Target, a DUF4402 domain-containing protein from unclassified Gemmatimonadota: MATVGRKISGGSTSAALLLAMALFTHPLSAQKSSLAVTGGTITFPAPTAADYIAGFVNSTTGVTFTIDAQTGSSRTTTVSIRSTSASLGGTKVIGDLQWRRSDLATWNSITLTDAQIEQRIVVRNASNDPWSNTIFFRMILNWTTDAPGTYSASYQITLAQTVP

Starting minibinder, 84 residues: MEITINLPSMSDEDDGYFEFLKLAAKLYLIKELDAEIEDIKKINEYTEEELKELLEKAKDEIKEYFDDPEEALKMFEAVEKLTS

Co-folded model of the target and the binder:
């Protein structure tokens, strides 16, 4: 023992957690327009009997987008919405989630492909810059098929621009 | 971004769905079976499973009650008042 022995050293340093979080700073000024979204997390209230009679429950809050143009050149600017979830879960299809512009009466079922919310021509510092609108949601209730449980979906709002 | 709804069980503190089912069953008894008030009030004592069984058999008739949501709400309110 005193002449020959191996020693097993325990412990390893987690120095590999020194991340390359020397982060890539991307100059924001290279963007043509910015999109900001507030209120994007929506939790529906528990449905009442009146909601089941009506066949839907409304969200209590909406989601607001704001577009801030970054160039003096005109851009055709489209704001779109889509689900990134194929269903709400269980038997609820994604189309049970509906959206409406705050300034329009029409409800639209959300889909997996982009649906235009609104389109404008924007120019930095024009009277319509920045541009803002709000989307409200409702959930269709299917009293015969909806089981108890939590139903959820992810969605996104996107900005697309083209030269007019 | 995320959107969530929780549809709670009737056996818990939330009674919206259970209340709806009772009202729908009462309307069915009135409109389709011409039931007497004493029989309609018995719905108040039904279990969730008894209600679901009844309403599953009656769902085609009941769906027509919602063709006019404003009138449906008035009928549901009247039934609730008379039978609670």
């Amino acid at each position: 023992m005193a002449t020959v022995g191996r020693k097993i050293s325990g412990g390893s340093t987690s120095a590999a957690l020194l991340l390359a979080m020397a982060l890539f700073t991307h100059p924001l000024s290279a963007q043509k327009s910015s999109l900001a979204v507030t209120g994007g997390t929506i939790t529906f209230p528990a449905p009442t009997a009146a909601d089941y009679i009506a066949g839907f429950v409304n969200s209590t809050t909406g989601v607001t987008f704001t577009i801030d143009a970054q160039t003096g050149s005109s851009r055709t600017t489209t704001v779109s919405i889509r689900s990134t979830s194929a269903s709400l879960g269980g038997t609820k299809v994604i189309g049970d989630l509906q959206w409406r512009r705050s300034d329009l009466a029409t409800w639209n079922s959300i889909t997996l492909t982009d649906a235009q919310i609104e389109q404008r021509i924007v120019v930095r510092n024009a009277s319509n810059d920045p541009w803002s609108n709000t989307i409200f949601f409702r959930m269709i209730l299917n009293w015969t098929t909806d089981a108890p449980g939590t139903y959820s979906a992810s969605y996104q709002i996107t900005l697309a621009q083209t030269v007019p | 971004m995320e959107i969530t709804i929780n549809l709670p069980s009737m056996s818990d503190e939330d009674d919206g769905y259970f209340e709806f089912l009772k009202l729908a069953a009462k309307l069915y008894l009135i409109k389709e079976l011409d039931a007497e008030i004493e029989d309609i009030k018995k719905i108040n004592e039904y279990t969730e499973e008894e209600l679901k069984e009844l309403l599953e058999k009656a769902k085609d008739e009941i769906k027509e009650y919602f063709d006019d949501p404003e009138e449906a709400l008035k009928m549901f309110e009247a039934v609730e008042k008379l039978t609670s």

The binder's first strand pairs with target backbone at I42–F44 and G149–Y155, resting side chains on a hydrophobic surface that includes F44, L97 and M139. Its helices cover a short target helix (A49, Y52, I53) and a loop bearing W143. All structures and binding effects here are computed, not measured. Each variant is compared with the working design, initially the starting sequence.

The first variant is I3R/T4N/L7F/F66Y. Binder I3 sits among target I42, F44, L97, F137 and Y155, T4 pairs with I42 and F44, L7 touches P47, D146 and Y151, and F66 meets I53. Predicted binding gets worse. The strand slips, with R3 taking over M1's backbone bond to target Y155 and F7 moving onto F44 and M139. The cost of burying arginine may drive the shift.

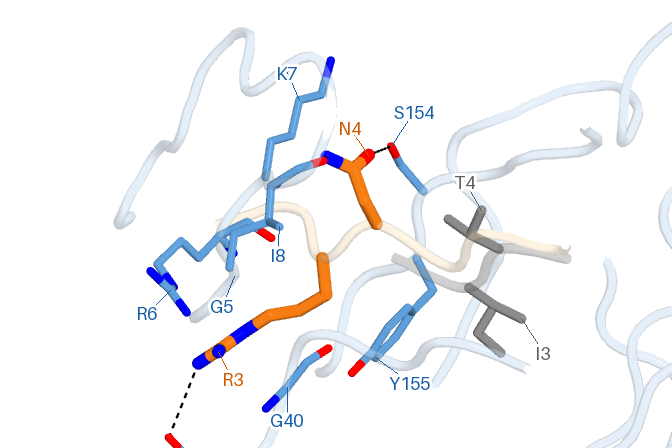
I3R/T4N near target V37, G40, S154 and Y155, with the old binder laid onto the new pose; old side chains are gray, new ones orange and target residues blue. Here and below, any dashes link polar atoms that lie close in one sampled model; only those that persist from model to model count as bonds in the text.

G16H/L73E alters two helices. Binder G16 grazes target P47–A49 and Y52, while L73 rests on A50 and I53. The predicted interaction is greatly weakened, and no reliable pose emerges. Histidine may crowd a close approach, and glutamate puts charge against nonpolar residues.

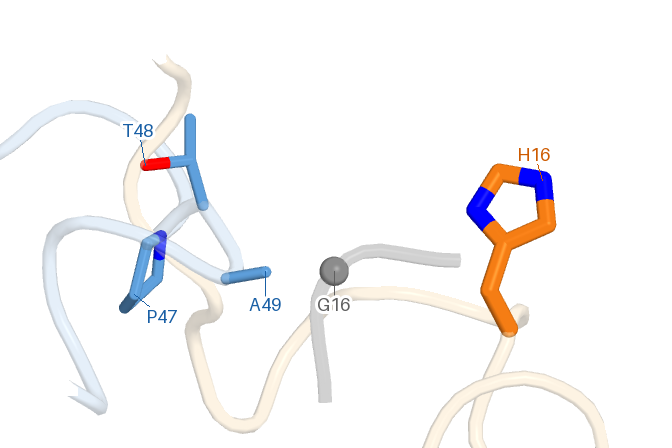
G16H near target P47, T48 and A49, with the variant laid onto the earlier pose.

Next is M1K/T4I/Y17E/L73A. Binder M1 lies against target V37, G40 and Y155–I157, T4 pairs through its backbone, Y17 covers Y52 and W143, and L73 touches A50 and I53. These changes make for a far worse predicted binder, with no dependable placement. Losing three large hydrophobic side chains is a plausible cause.

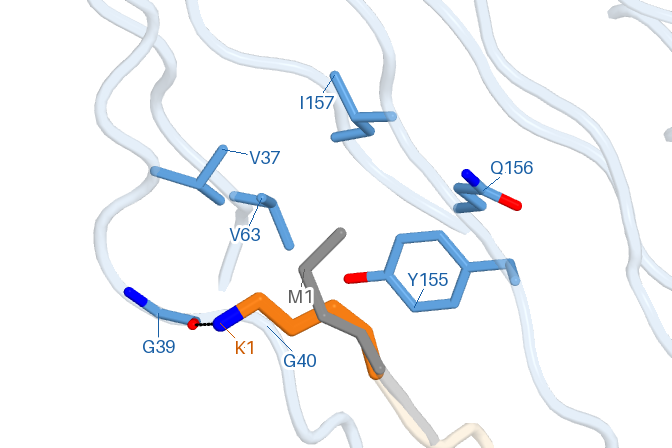
M1K beside target V37, G40 and Y155–I157.

M1Y/L7R/F20A/F66T changes binder M1 and L7, which hold the strand's ends near target Y155 and Y151, along with F20, which touches A49, Y52, I53 and W143, and F66, on I53. Versus the working design, it is expected to bind much more weakly. Its pose is uncertain, perhaps because both phenylalanines covering target I53 are gone.

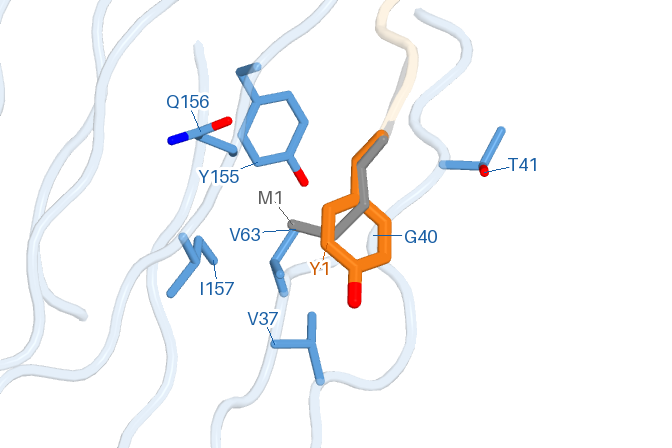
M1Y beside target V37, G40 and Y155–I157.

In L7G/F20Y, binder L7 starts against target P47, D146 and Y151, and F20 between the target helix and W143. The prediction is a regression. Y20 keeps those neighbors and adds a hydrogen bond to W143, but the strand shifts, pairing G7 with target Y151 instead of G149. Flexible glycine probably anchors it poorly.

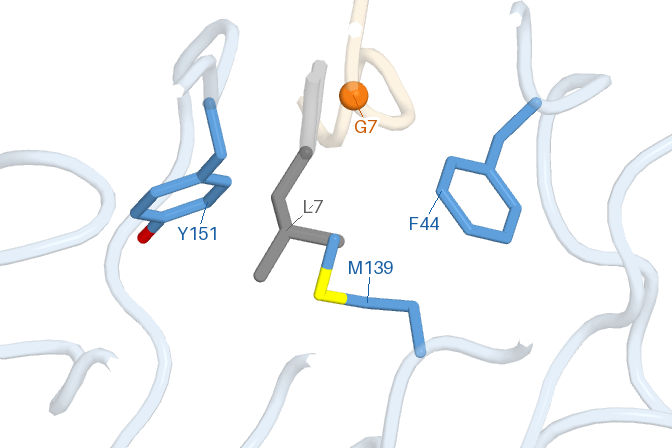
L7G near target F44, M139 and Y151, with the old binder laid onto the new pose.

E2T/I5L stays within the strand. Binder E2 hydrogen-bonds to target S154 and the I42 backbone, while I5 contacts F44, M139 and Y151. Modelled binding gets better, and this becomes the working design. T2 keeps only the backbone bond, and L5 trades Y151 packing for P47 while still pairing with Y151. Threonine's preference for strands or leucine's shape could be responsible.

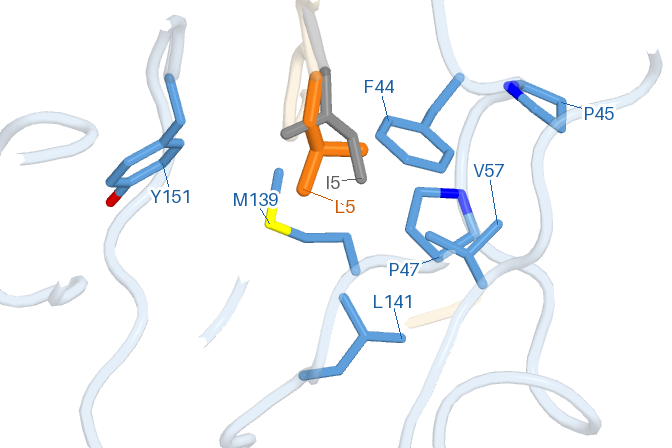
I5L among target F44, P47, M139 and Y151.

I3F/G16H replaces binder I3, in the hydrophobic patch around target L97, and G16, which skims P47–A49 and Y52. The predicted interaction is sharply weakened. F3 keeps the same neighbors, H16 meets target T48, and binder F20 loses I53. Both G16H variants fare badly, suggesting little room there, though neither isolates the change.

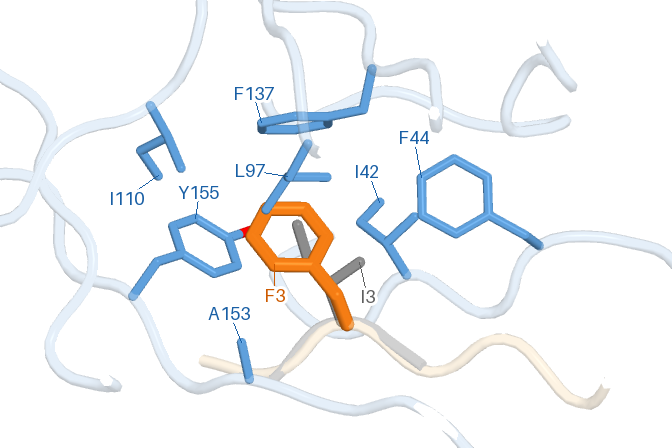
I3F among target I42, F44, L97, F137 and Y155.

I3V/L7I again changes binder I3, beside target I42, F44 and L97, plus L7, now touching P47, D146, P148 and Y151. The pair makes for a better predicted binder and is carried forward. Both positions touch fewer residues but keep their backbone bonds, while binder P8 gains target A46, and Y17 and F18 gain P148. The helix may be settling closer.

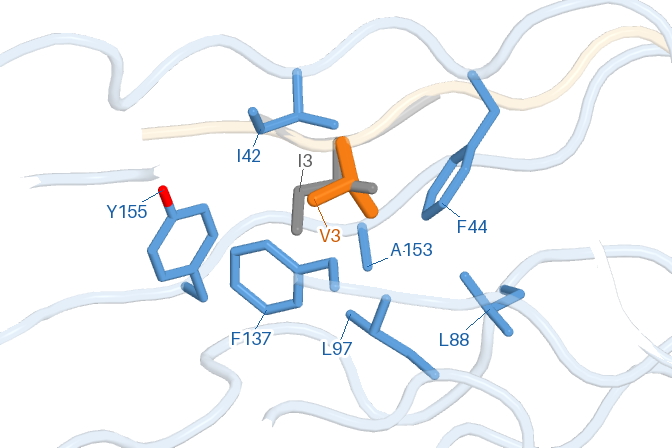
I3V among target I42, F44, L97, F137 and Y155.

In M1G/N6Y/I62V/F66L, binder M1 initially lies against target V37, G40 and Y155–I157, N6 hydrogen-bonds to T150, I62 touches W143, and F66 touches I53. The variant is expected to bind tighter and becomes the working design. G1 retains just its backbone bond to target Y155, Y6 rests on G149, V62 keeps W143, and L66 spans I53 and W143. Binder L21 also gains contact with W143, so better enclosure of that ring may contribute.

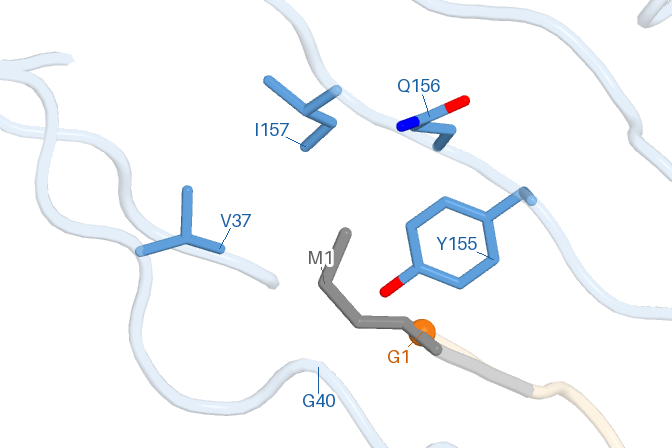
M1G beside target V37, G40 and Y155–I157.

Next comes D14N/L55I/K59R/L66A. Binder D14 and L55 only brush target A46 and W143, respectively, while K59 lies on W143 and T144, and L66 bridges I53 and W143. The computed result is a large regression. I55 gains W143, but R59 keeps only T144 and A66 scarcely reaches I53. The broken bridge is a likely contributor.

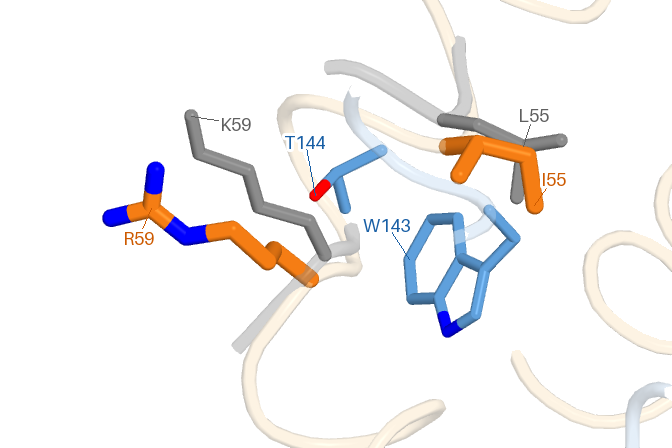
K59R and L55I beside target W143 and T144.

E19D/K63N shortens binder E19, which rests on target A49, and K63, which skirts W143 and T144. Predicted binding gets worse. N63 hydrogen-bonds to W143, but D19 largely lets go of A49. Both replacements also suit helices less well, which may outweigh the new bond.

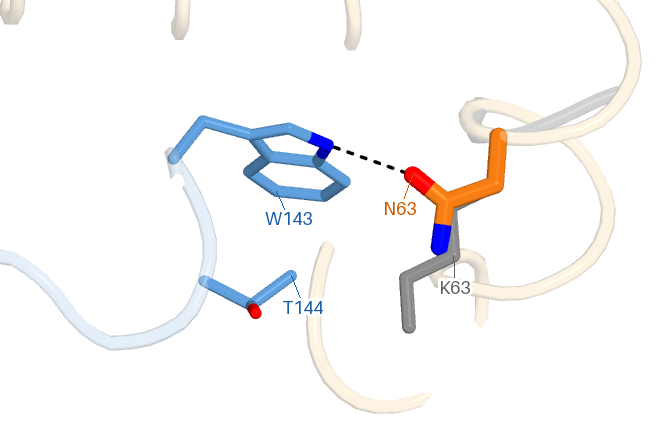
K63N beside target W143 and T144.

Y17N/F18W changes adjacent aromatics. Binder Y17 touches target Y52, W143 and P148 and hydrogen-bonds to the W143 backbone, while F18 touches P148. The modelled interaction is weakened. W18 keeps P148, but N17 retains only Y52, probably being too short to span the site.

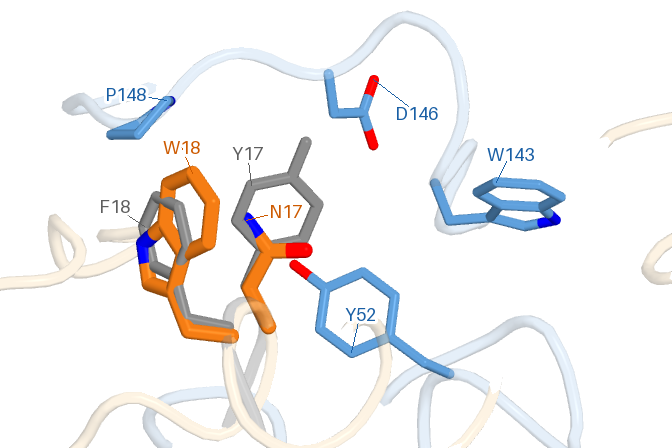
Y17N/F18W near target Y52, W143, D146 and P148.

V3A/L5E/Y6F/I7L reworks the strand, where binder V3 touches target I42, L97, A153 and Y155, L5 touches F44, P47 and M139, Y6 meets G149, and I7 meets P148 and Y151. It makes for a worse predicted binder. The pose shifts and strand pairing comes apart, leaving E5 and L7 without stable contacts. Alanine likely underfills its space, and glutamate suits a hydrophobic surface poorly.

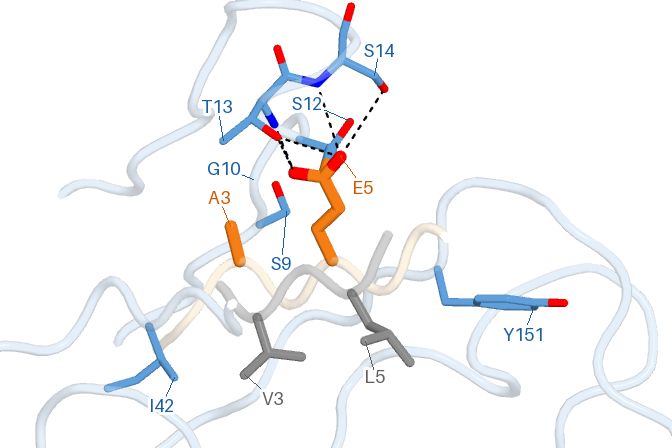
V3A/L5E with target S9, G10, S12–S14, I42 and Y151.

M10D/E80K changes a binder loop residue and a helix residue, neither in lasting contact with the target. The variant and the working design are predicted to bind about the same, so it is not adopted. Both new side chains stay off the interface, which may explain the tie, although contacts elsewhere move, including the loss of binder Y17's hold on target W143.

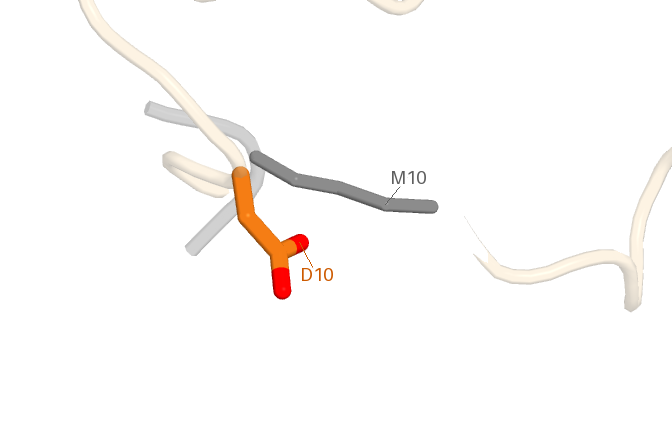
M10D, with no target residue close enough to draw.

In I7V/P8K/Y17E/K63R, the original binder I7 contacts target P148 and Y151, P8 contacts A46, Y17 spans Y52, W143 and P148, and K63 skirts W143 and T144. The prediction is a steep regression, without a trustworthy pose. This echoes the earlier Y17E variant and suggests that charge substitutes poorly for the ring, though other changes accompany it both times.

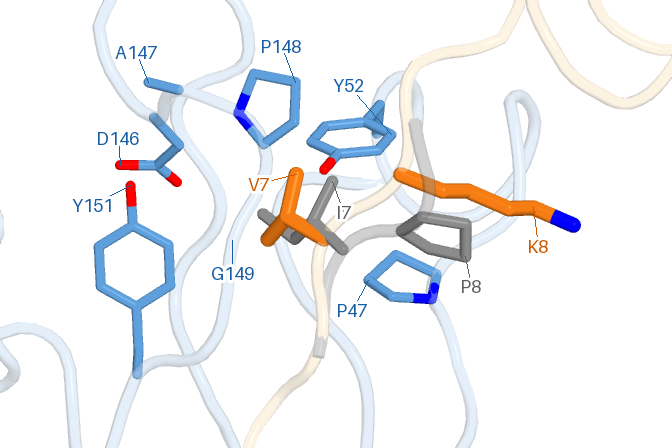
I7V/P8K near target P47, Y52, D146–G149 and Y151.

G1V/I7V/L55P/F76Q changes binder G1, paired with target Y155, I7, on P148 and Y151, L55, grazing W143, and F76, on I53. Predicted binding gets much worse. Q76 still touches I53, but the strand slides, pairing V1 with target I157 and V7 with Y151. P55 makes no lasting contact and may distort its helix.

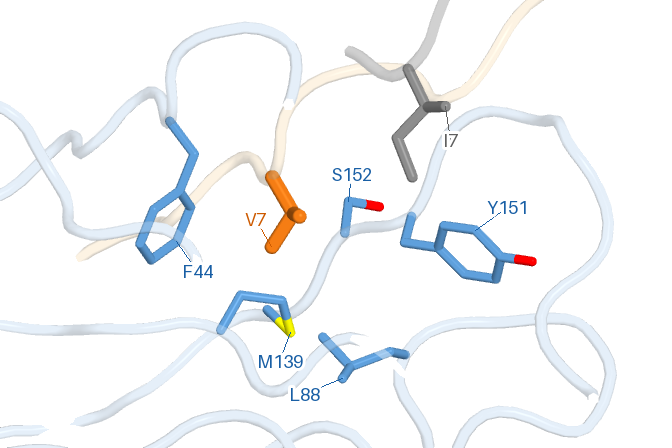
I7V near target F44, L88, M139, Y151 and S152, with the old binder laid onto the new pose.

F20L/F76Y alters binder F20, which contacts target A49, Y52, I53 and W143, and F76, which contacts I53. The computed interaction is greatly weakened. Y76 adds A49, but L20 loses A49 and I53, and binder Y17 loses W143. Leucine may be too small to brace this junction, or the new hydroxyl may fit badly.

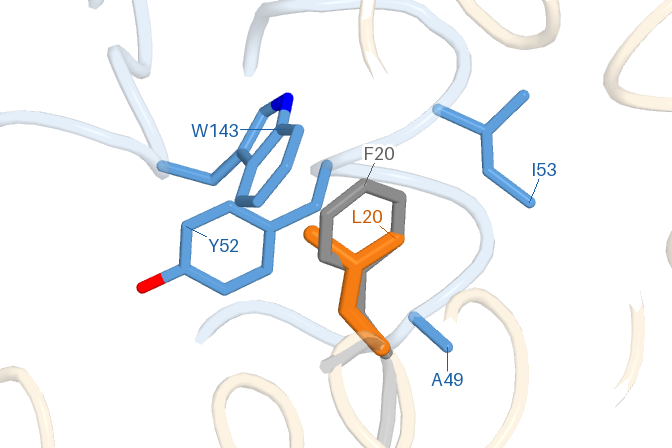
F20L among target A49, Y52, I53 and W143.

D14H/V62A replaces binder D14, which brushes target A46, and V62, which rests on W143. It makes for a worse predicted binder. Both positions keep their partners, so the contacts do not explain the loss.

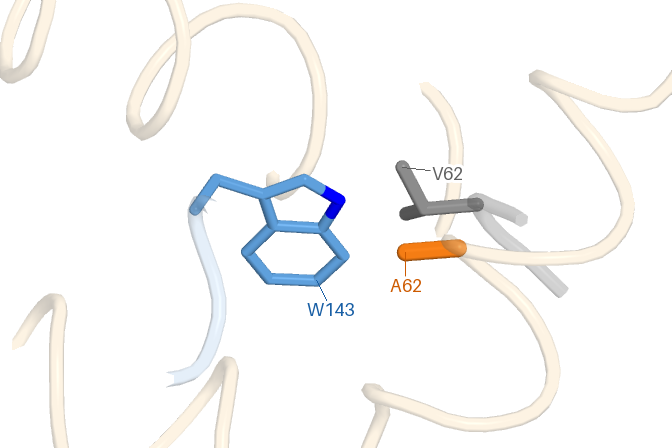
V62A beside target W143.

The best design overall combines E2T/I5L, I3V/L7I and M1G/N6Y/I62V/F66L. It is predicted to bind far better than the start, with a confidently modelled interface.

Final sequence: GTVTLYIPSMSDEDDGYFEFLKLAAKLYLIKELDAEIEDIKKINEYTEEELKELLEKAKDEVKEYLDDPEEALKMFEAVEKLTS

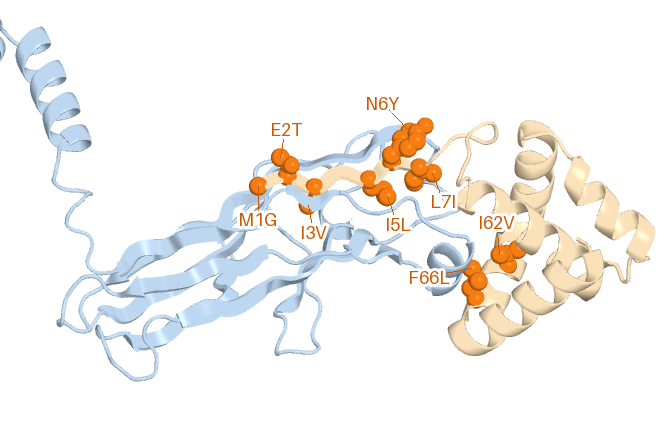
The final complex, with the target pale blue, the binder pale orange and side chains that differ from the start as orange spheres.

For this target, the predictions favor a strand paired in register with target G40–F44 and G149–Y155. Binder positions 3, 5 and 7 suit medium aliphatic side chains, with valine, leucine and isoleucine the best combination seen, while position 1 can do without a side chain. On the helices, they favor aromatic Y17 and F20 against target Y52 and W143, L66 bridging I53 and W143, K59 and V62 beside W143, and hydrophobic L73 and F76 on I53.

The predictions argue against charge at binder positions 3, 5, 7, 17 and 73, histidine at 16, proline at 55, and smaller side chains at 17 and 20 or alanine at 66. An added hydrogen bond does not guarantee better predicted binding. Every variant combines changes, so these preferences for individual positions remain inferences.